# Minibinder for a Thermotogota metal-binding protein

The target was a metal-binding protein from Thermotogota, possibly one domain of a longer chain. The binder was a 92-residue minibinder, changed by one or two edits at a time, each set made on the current lead, meaning the best design so far. Every structure, contact and ranking here came from computation; nothing was tested in the laboratory, and whether any of these designs really binds is unknown.

Target sequence: MLFLFFGKKKKNLDRDPFYREKGALVVYIKCDRCGEVFRSHLRRGYDFIVDYDNPGVPYKIDKLYVGSKCPNRIHLVATFTSSYKPVSVSIEGGSFITKEEYEDAQKQ

Starting design: QKERIILGLKILAEFIEGMIEDYGASPLPEALLAEVEEFIEENPEFDEKDVFRFASRARQLLKKEKMPRDPKAQRYFKNILDALDYILSLLQ

Computed backbone of the complex, before any changes:
Amino acid sequence: MLFLFFGKKKKNLDRDPFYREKGALVVYIKCDRCGEVFRSHLRRGYDFIVDYDNPGVPYKIDKLYVGSKCPNRIHLVATFTSSYKPVSVSIEGGSFITKEEYEDAQKQ
Amino acid sequence: QKERIILGLKILAEFIEGMIEDYGASPLPEALLAEVEEFIEENPEFDEKDVFRFASRARQLLKKEKMPRDPKAQRYFKNILDALDYILSLLQ
Repeated sequence: MLFLFFGKKKKNLDRDPFYREKGALVVYIKCDRCGEVFRSHLRRGYDFIVDYDNPGVPYKIDKLYVGSKCPNRIHLVATFTSSYKPVSVSIEGGSFITKEEYEDAQKQ
Repeated sequence: QKERIILGLKILAEFIEGMIEDYGASPLPEALLAEVEEFIEENPEFDEKDVFRFASRARQLLKKEKMPRDPKAQRYFKNILDALDYILSLLQ
């Protein structure tokens, strides 16, 4: 009897889910309830809330996503160093997906 | 202390750069960015009195500007003023 190996569906939470683009970070999200996908464009210098009392982790995002297909709310909270490296990343109601997964979903 | 002043200046630079990227270069934002970058480069030897004079003058100049109608530009404007207020709060 061969034991099942555990699936390789690793959470991308241990990896940086943010794609770097000129002047921005981009994240791709899927609703846990209906599967609607979102592309969130986070401009440096616009979309980030500043915590002036925390110089090691001065940047924060706090974003709510509501789609067109269901009433589910997706809540993304993340904090960043001054060089925009993630320190904490929390998502509720949705899951991070890859850019390729987002693009594949858009082809439907 | 100078580490917090430098953080404030770096945050200020990010907001000014973002505004220039989205709305294009213009004389006042470019001049402000140049001075901010000079202070950052002078760290730790910059003179705090010079930073105070810069931030005070920059705040005055920005408050005299007509508030932009575009909500995105208004948010940049507010963020820049908030960064200047933070820097000034460290230096009084």

The starting design was modelled with two of its helices, the first and the fourth, against the target. On helix 1, the binder's Arg4, Leu7, Ile11 and Phe15 lay along a largely nonpolar stretch of the target: Pro55 and Pro58 at one end, then Val50, Tyr52 and Tyr59, then Gly45. Further along the same helix, Glu14 hydrogen-bonded to the target's Tyr84 and Asp22 formed a salt bridge with its Arg43. On helix 4, the binder's Arg75 and Tyr76 held the target loop around Gly45 and Tyr46, with the Arg75 side chain hydrogen-bonding to the backbone of Tyr46. Lys72 also packed against Tyr46 but sat near Arg43, a like charge. Tyr86 covered the target's Tyr52. This was the first lead.

## 1. R75Y/A83E

Carrying R75Y/A83E, the binder was probably a far weaker binder than the current lead. Both edits were on helix 4. Arg75 had packed on the target's Tyr46 and hydrogen-bonded to its backbone, while Ala83 had only grazed Tyr52. The mutant's complex was not modelled with confidence, so its new contacts could not be read. Tyrosine lacks arginine's positive charge and long reach, which may have cost the hold on Tyr46, but the two edits were not separated. The lead stayed as it was.

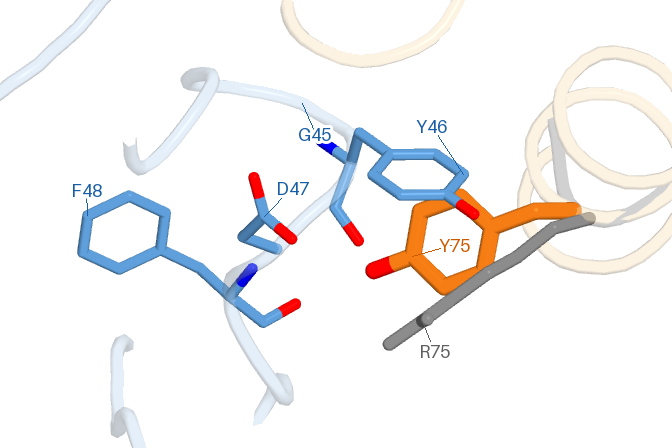
Close-up of R75Y laid onto the earlier design's pose, with the old side chain gray, the new one orange and the target's Gly45, Tyr46, Asp47 and Phe48 blue. These views use one predicted model apiece and draw its polar contacts as dashes; the text goes by what most predictions agree on, which may be fewer bonds.

## 2. A83F

A83F on the binder: predicted binding far down vs. the current lead. Here the helix 4 position was tested alone. Alanine had made only slight contact with the target's Tyr52, and with phenylalanine there the model gave no dependable placement. The likely reason is size: a small side chain close to the target was replaced by a bulky ring. The edit was not carried forward.

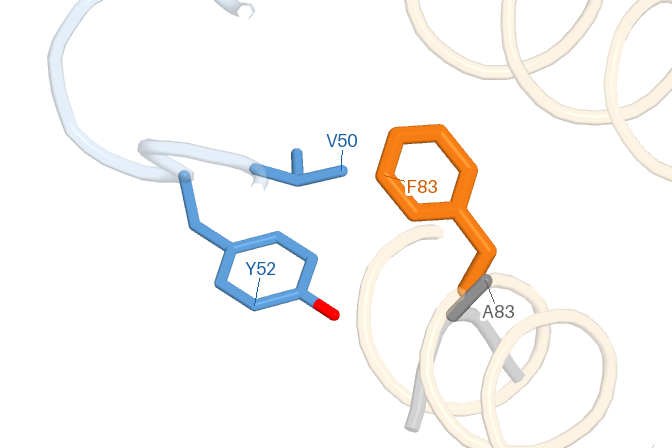
Close-up of A83F beside the target's Val50 and Tyr52.

## 3. I11M/R75E

With I11M/R75E in place, the binder was predicted to underperform the current lead by a wide margin. Ile11, in helix 1, had packed on the target's Val50, Tyr52 and Tyr59; Arg75, in helix 4, had held Tyr46. Neither new side chain could be placed reliably. R75E reversed a charge at a position that had supplied a hydrogen bond to the target's backbone, a plausible source of harm, though I11M may have contributed as much. The lead was unchanged.

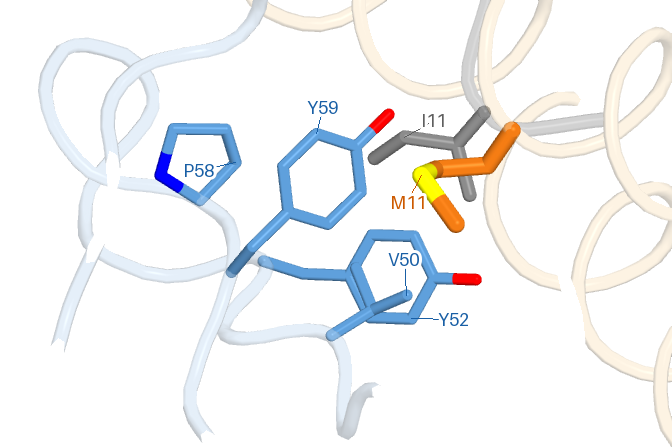
Close-up of I11M with the target's Val50, Tyr52, Pro58 and Tyr59.

## 4. I11M/Y76L

Outcome of I11M/Y76L: predicted to strongly destabilize the complex with the target. I11M returned, now paired with an edit to Tyr76, the helix 4 residue that had packed on the target's Gly45 and Tyr46. The model again settled on no trustworthy arrangement. Y76L removed both an aromatic ring and a hydroxyl, while I11M swapped a compact branched side chain for a longer, flexible one. Either could have hurt, and the pair does not say which. Both were dropped.

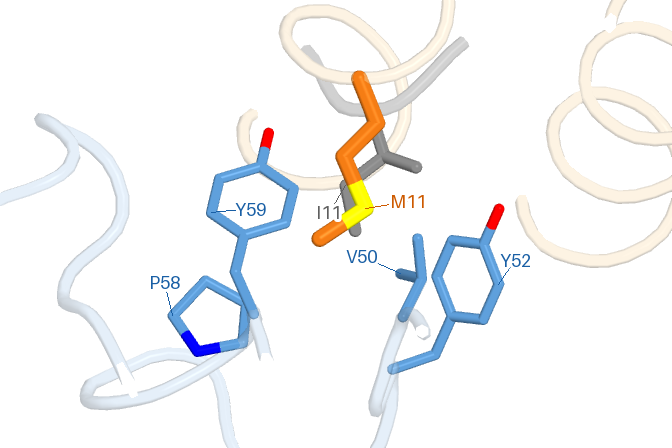
Close-up of I11M, from the mutant that also carried Y76L, with the target's Val50, Tyr52, Pro58 and Tyr59.

## 5. I11S/A83E

The I11S/A83E variant was a drop, predicted to bind the target far worse than the current lead. Ile11 had filled the space against the target's Val50, Tyr52 and Tyr59, and Ala83 had sat lightly by Tyr52. No contacts could be assigned with confidence after the change. Serine is small and polar, so it probably could not replace isoleucine's nonpolar packing; the added glutamate remained a possible second cause. The lead stood.

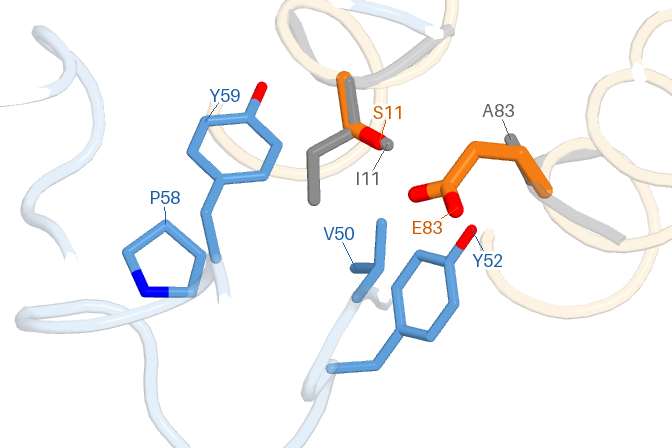
Close-up of I11S and A83E laid onto the earlier design's pose, with the target's Val50, Tyr52, Pro58 and Tyr59.

## 6. D22Q/Y86W

Carrying D22Q/Y86W, the binder was probably a weaker binder than the current lead. Asp22, in helix 1, had formed a salt bridge with the target's Arg43, and Tyr86, in helix 4, had packed on Tyr52. The mutant's interface was too uncertain to show what replaced them. Glutamine is uncharged and cannot form that salt bridge, which may explain part of the loss, but the tryptophan was not tested apart from it. Neither edit was kept.

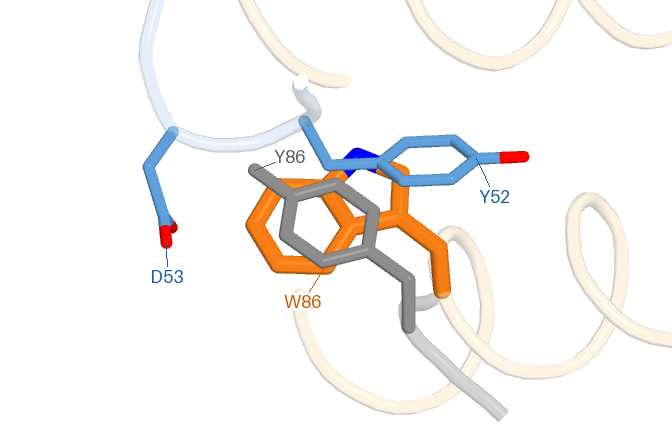
Close-up of Y86W near the target's Tyr52 and Asp53.

## 7. R4W/Y86M

R4W/Y86M on the binder: predicted binding far down vs. the current lead. Arg4, near the start of helix 1, had packed on the target's Pro55, while Tyr86 had covered Tyr52 from helix 4. The new pose was not reliable enough to read. Y86M gave up the aromatic ring and hydroxyl facing Tyr52, which may have mattered; the effect of tryptophan at position 4 could not be told apart from it. The design reverted to the lead.

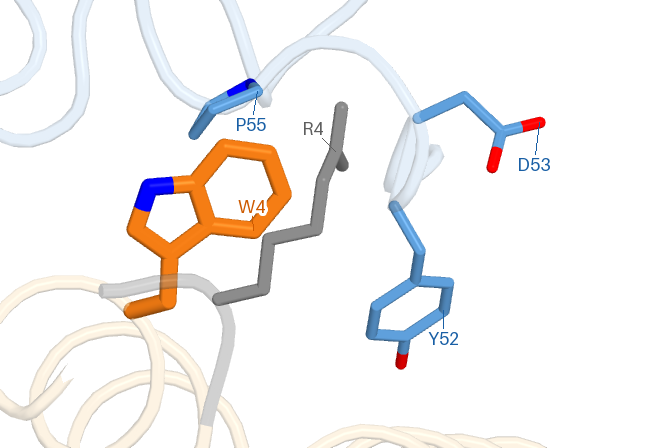
Close-up of R4W with the target's Tyr52, Asp53 and Pro55.

## 8. I11L

With I11L in place, the binder was predicted to fall far short of the current lead. This was a single edit in helix 1, facing the target's Val50, Tyr52 and Tyr59. Leucine is as nonpolar as isoleucine and the same size, yet the complex was no longer modelled confidently. Since the two differ only in where they branch, side-chain shape probably mattered here, although no new contacts were available to confirm it. Ile11 was retained.

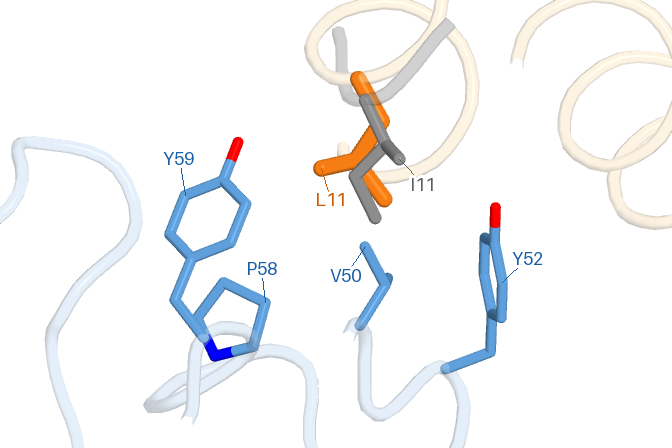
Close-up of I11L with the target's Val50, Tyr52, Pro58 and Tyr59.

## 9. R4V/Y86L

Outcome of R4V/Y86L: predicted to strongly destabilize the complex with the target. The edits touched both helices, at the Arg4 contact with the target's Pro55 and the Tyr86 contact with Tyr52. Neither replacement had a dependable position in the model. Valine is much shorter than arginine, and leucine lacks tyrosine's ring and hydroxyl, so lost reach and lost aromatic contact are both reasonable suspects. The lead did not change.

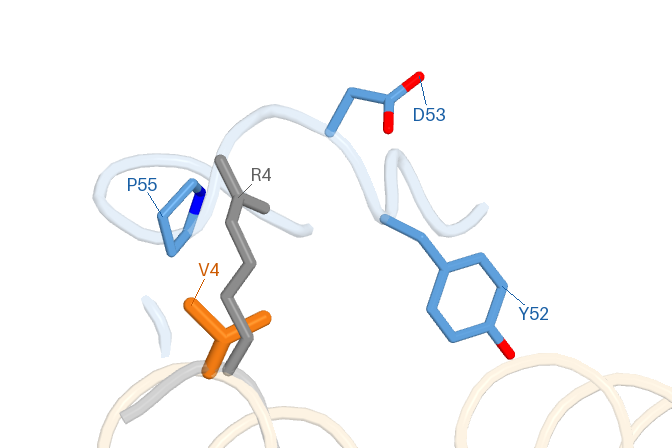
Close-up of R4V laid onto the earlier design's pose, with the target's Tyr52, Asp53 and Pro55.

## 10. E14D/K72R

The E14D/K72R variant was a keeper, predicted to bind the target better than the current lead. In helix 1, Glu14 had hydrogen-bonded to the target's Tyr84; Asp14 instead formed a salt bridge with Arg44, hydrogen-bonded to Tyr59 and packed on Tyr84. In helix 4, Arg72 behaved much as Lys72 had, packing on Tyr46 with the like charge of Arg43 still close. Elsewhere, the binder's Phe15 gained packing on Tyr59, Glu21 a salt bridge with Lys22, and Asn79 a hydrogen bond to the backbone of Gly45. The shorter acid's new charge pairing may have helped, but the edits were never separated. Together they became the new lead.

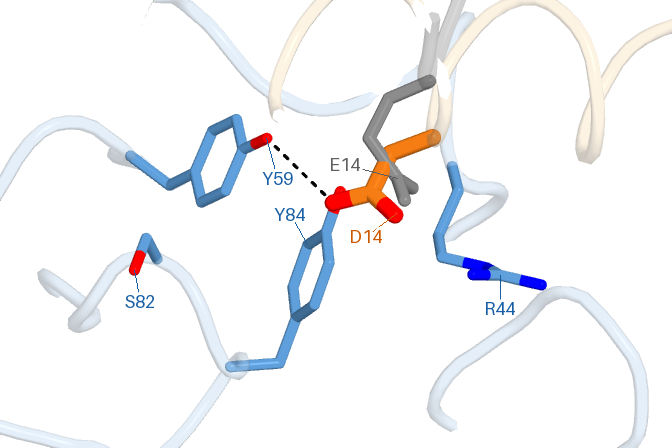
Close-up of E14D with the target's Arg44, Tyr59, Ser82 and Tyr84.

## 11. Y86R

Carrying Y86R, the binder was probably a weaker binder than the current lead. In that lead, Tyr86 packed on the target's Tyr52 and its side chain hydrogen-bonded to the Tyr52 backbone. Arg86 kept the packing and added a salt bridge with Asp53, but the hydrogen bond was gone. The new charge pair apparently did not make up for losing the tyrosine. Tyr86 stayed.

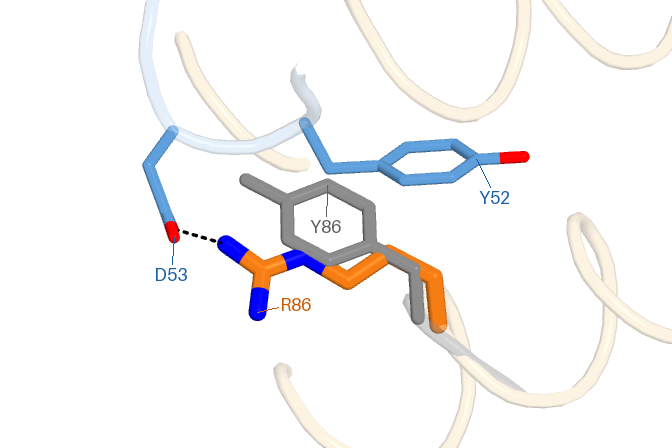
Close-up of Y86R with the target's Tyr52 and Asp53.

## 12. Y76F

Y76F on the binder: predicted binding down vs. the current lead. This helix 4 edit removed a single hydroxyl. Phe76 still packed on the target's Gly45 and Tyr46, just as Tyr76 had, so the listed contacts do not explain the loss. The hydroxyl may have contributed something they miss, such as favorable polarity at the edge of the interface. The edit was not kept.

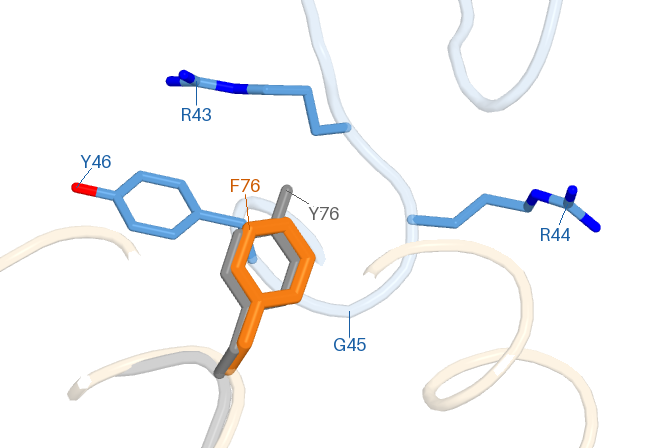
Close-up of Y76F with the target's Arg43, Arg44, Gly45 and Tyr46.

## 13. L7F

With L7F in place, the binder was predicted to outperform the current lead. Leu7, in helix 1, had packed on the target's Pro55 and Pro58. Phe7 kept both contacts and also reached Tyr52. A larger, aromatic side chain probably suited this patch of prolines and tyrosine by covering more of it. As the only edit made, L7F could take the credit for the predicted gain, and it joined E14D/K72R in the new lead.

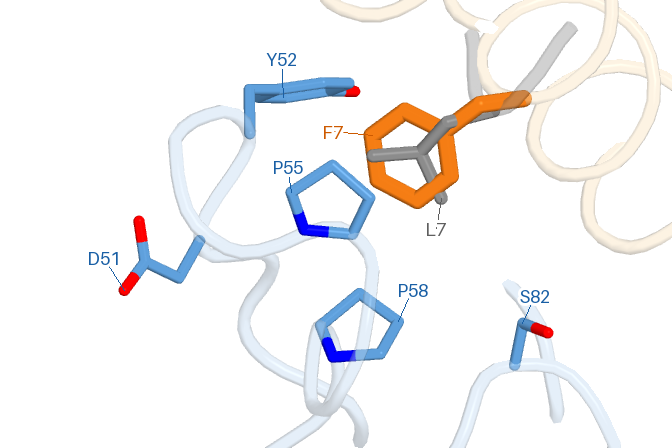
Close-up of L7F with the target's Asp51, Tyr52, Pro55, Pro58 and Ser82.

## 14. G18D/Y86S

Outcome of G18D/Y86S: predicted to strongly destabilize the complex with the target. Gly18, in helix 1, had come only lightly into contact with the target's Gly23 and Arg44; Tyr86 had packed on Tyr52. The mutant gave no confident view of either site. Aspartate might have been expected to welcome Arg44, but any such benefit did not rescue the pair. Serine is too small to replace tyrosine's ring, a likely part of the problem. The lead was left alone.

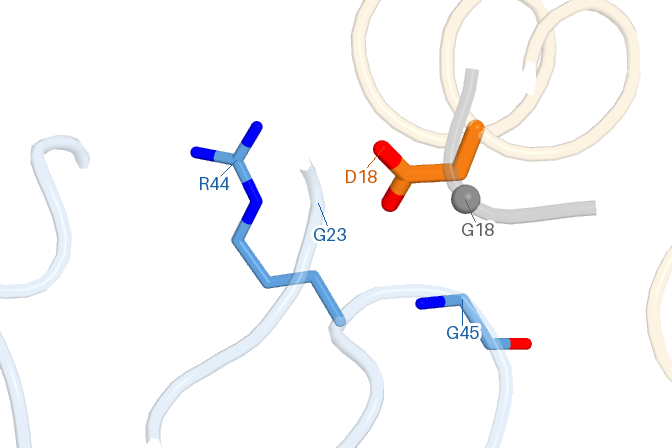
Close-up of G18D with the target's Gly23, Arg44 and Gly45.

## 15. R75L/Y76P

The R75L/Y76P variant was a drop, predicted to bind the target far worse than the current lead. These neighbors in helix 4 both still touched the target's Tyr46, but Leu75 lost the hydrogen bond to its backbone and Pro76 lost the packing on Gly45. Contacts made by the binder's Phe15 with Tyr59, Asn79 with Gly45 and the Ala83 backbone with Tyr52 went too. Proline tends to disrupt helices, which could account for such spread-out losses, though R75L was not ruled out. Both edits were discarded.

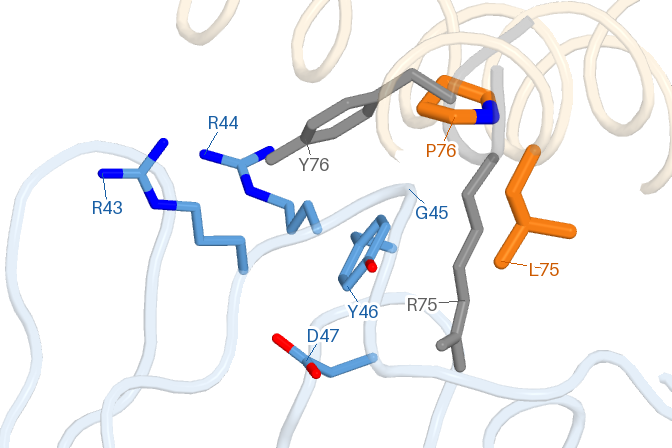
Close-up of R75L and Y76P with the target's Arg43, Arg44, Gly45, Tyr46 and Asp47.

## 16. F15H/E21D

Carrying F15H/E21D, the binder was probably a stronger binder than the current lead. Both edits were in helix 1. Phe15 had packed on the target's Gly45, Val50 and Tyr59; His15 kept only Gly45. Glu21 had paired with Lys22, whereas Asp21 paired with Arg44 and still packed on Lys22 and Gly23. Asp14 gained packing on Tyr84, while Asn79 lost packing on Gly45 and Arg75 now sat near the like charge of Lys63. The exchanged salt bridge may have offset the lost packing, but the contacts do not settle the matter, nor which edit helped. The pair was carried forward.

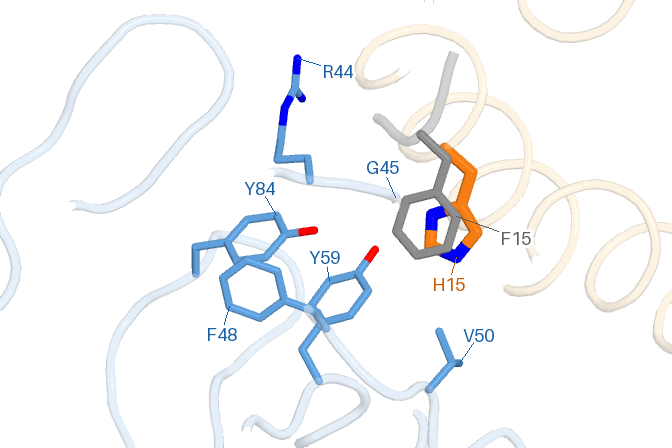
Close-up of F15H with the target's Arg44, Gly45, Phe48, Val50, Tyr59 and Tyr84.

## 17. S26D/Y76F

S26D/Y76F on the binder: predicted binding down vs. the current lead. Residue 26 lay in a loop and had no steady contact with the target, either as serine or as aspartate. Phe76 packed on the target's Gly45 and Tyr46 just as Tyr76 had. The contacts therefore offer no explanation, although Y76F had also been predicted to weaken binding on its own, which makes the lost hydroxyl a reasonable suspect. Neither edit was kept.

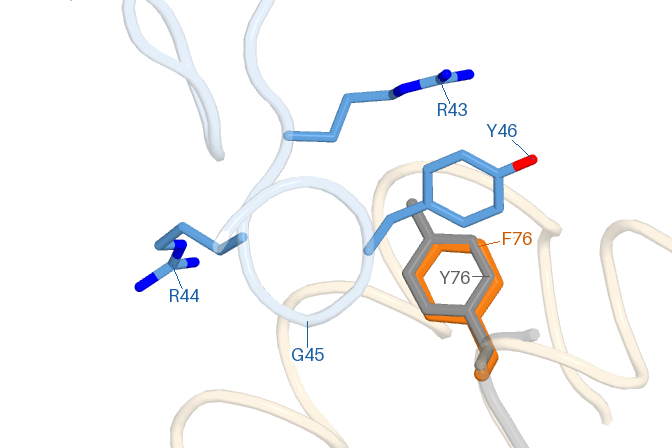
Close-up of Y76F, from the mutant that also carried S26D, with the target's Arg43, Arg44, Gly45 and Tyr46.

## The final design

The last lead carried L7F/E14D/F15H/E21D/K72R and was predicted to be far better than the starting design, with a confidently modelled interface.

Final design: QKERIIFGLKILADHIEGMIDDYGASPLPEALLAEVEEFIEENPEFDEKDVFRFASRARQLLKKEKMPRDPRAQRYFKNILDALDYILSLLQ

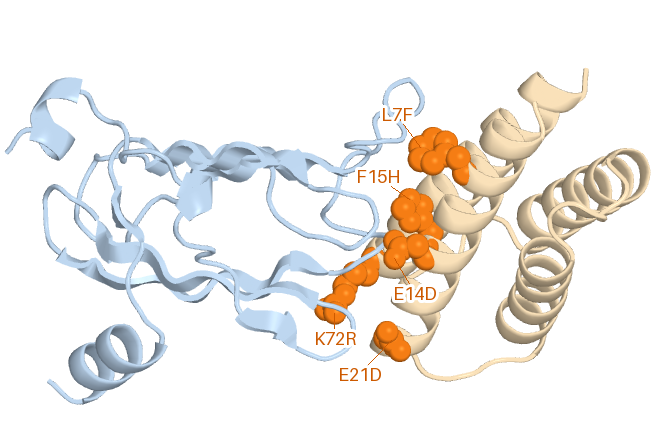
The whole final complex, with the target pale blue, the binder pale orange and the side chains that differ from the start shown as orange spheres.

## What this target wants from a binder

The predictions favored a helix 1 that is nonpolar at one end and acidic toward the other. Against the target's Tyr52, Pro55 and Pro58, they favored an aromatic side chain at position 7. Position 11 called for isoleucine: leucine alone was predicted to be far worse, and methionine and serine fared no better in pairs. Near the target's Lys22, Arg43 and Arg44, acids were favored, with aspartate at 14, 21 and 22, though the evidence at each came from paired edits. Histidine at 15 was acceptable alongside E21D; its own effect is unknown.

On helix 4, the predictions favored tyrosine at 76 and 86. Removing only the hydroxyl at 76 was predicted to hurt, and no replacement tried at 86 helped, including an arginine that found a salt bridge. Arginine at 75 appeared valuable for its hold on Tyr46, but it was replaced only in pairs. Position 83 should stay small, since phenylalanine alone was predicted to do great harm. Arginine at 72 was carried forward with E14D, so its own value is unproven.

The main things to avoid are bulk at 83, a reshaped side chain at 11 and the loss of tyrosine at 76 or 86. The edits at positions 4 and 18 were tried only beside changes at 86, so they support no firm rule.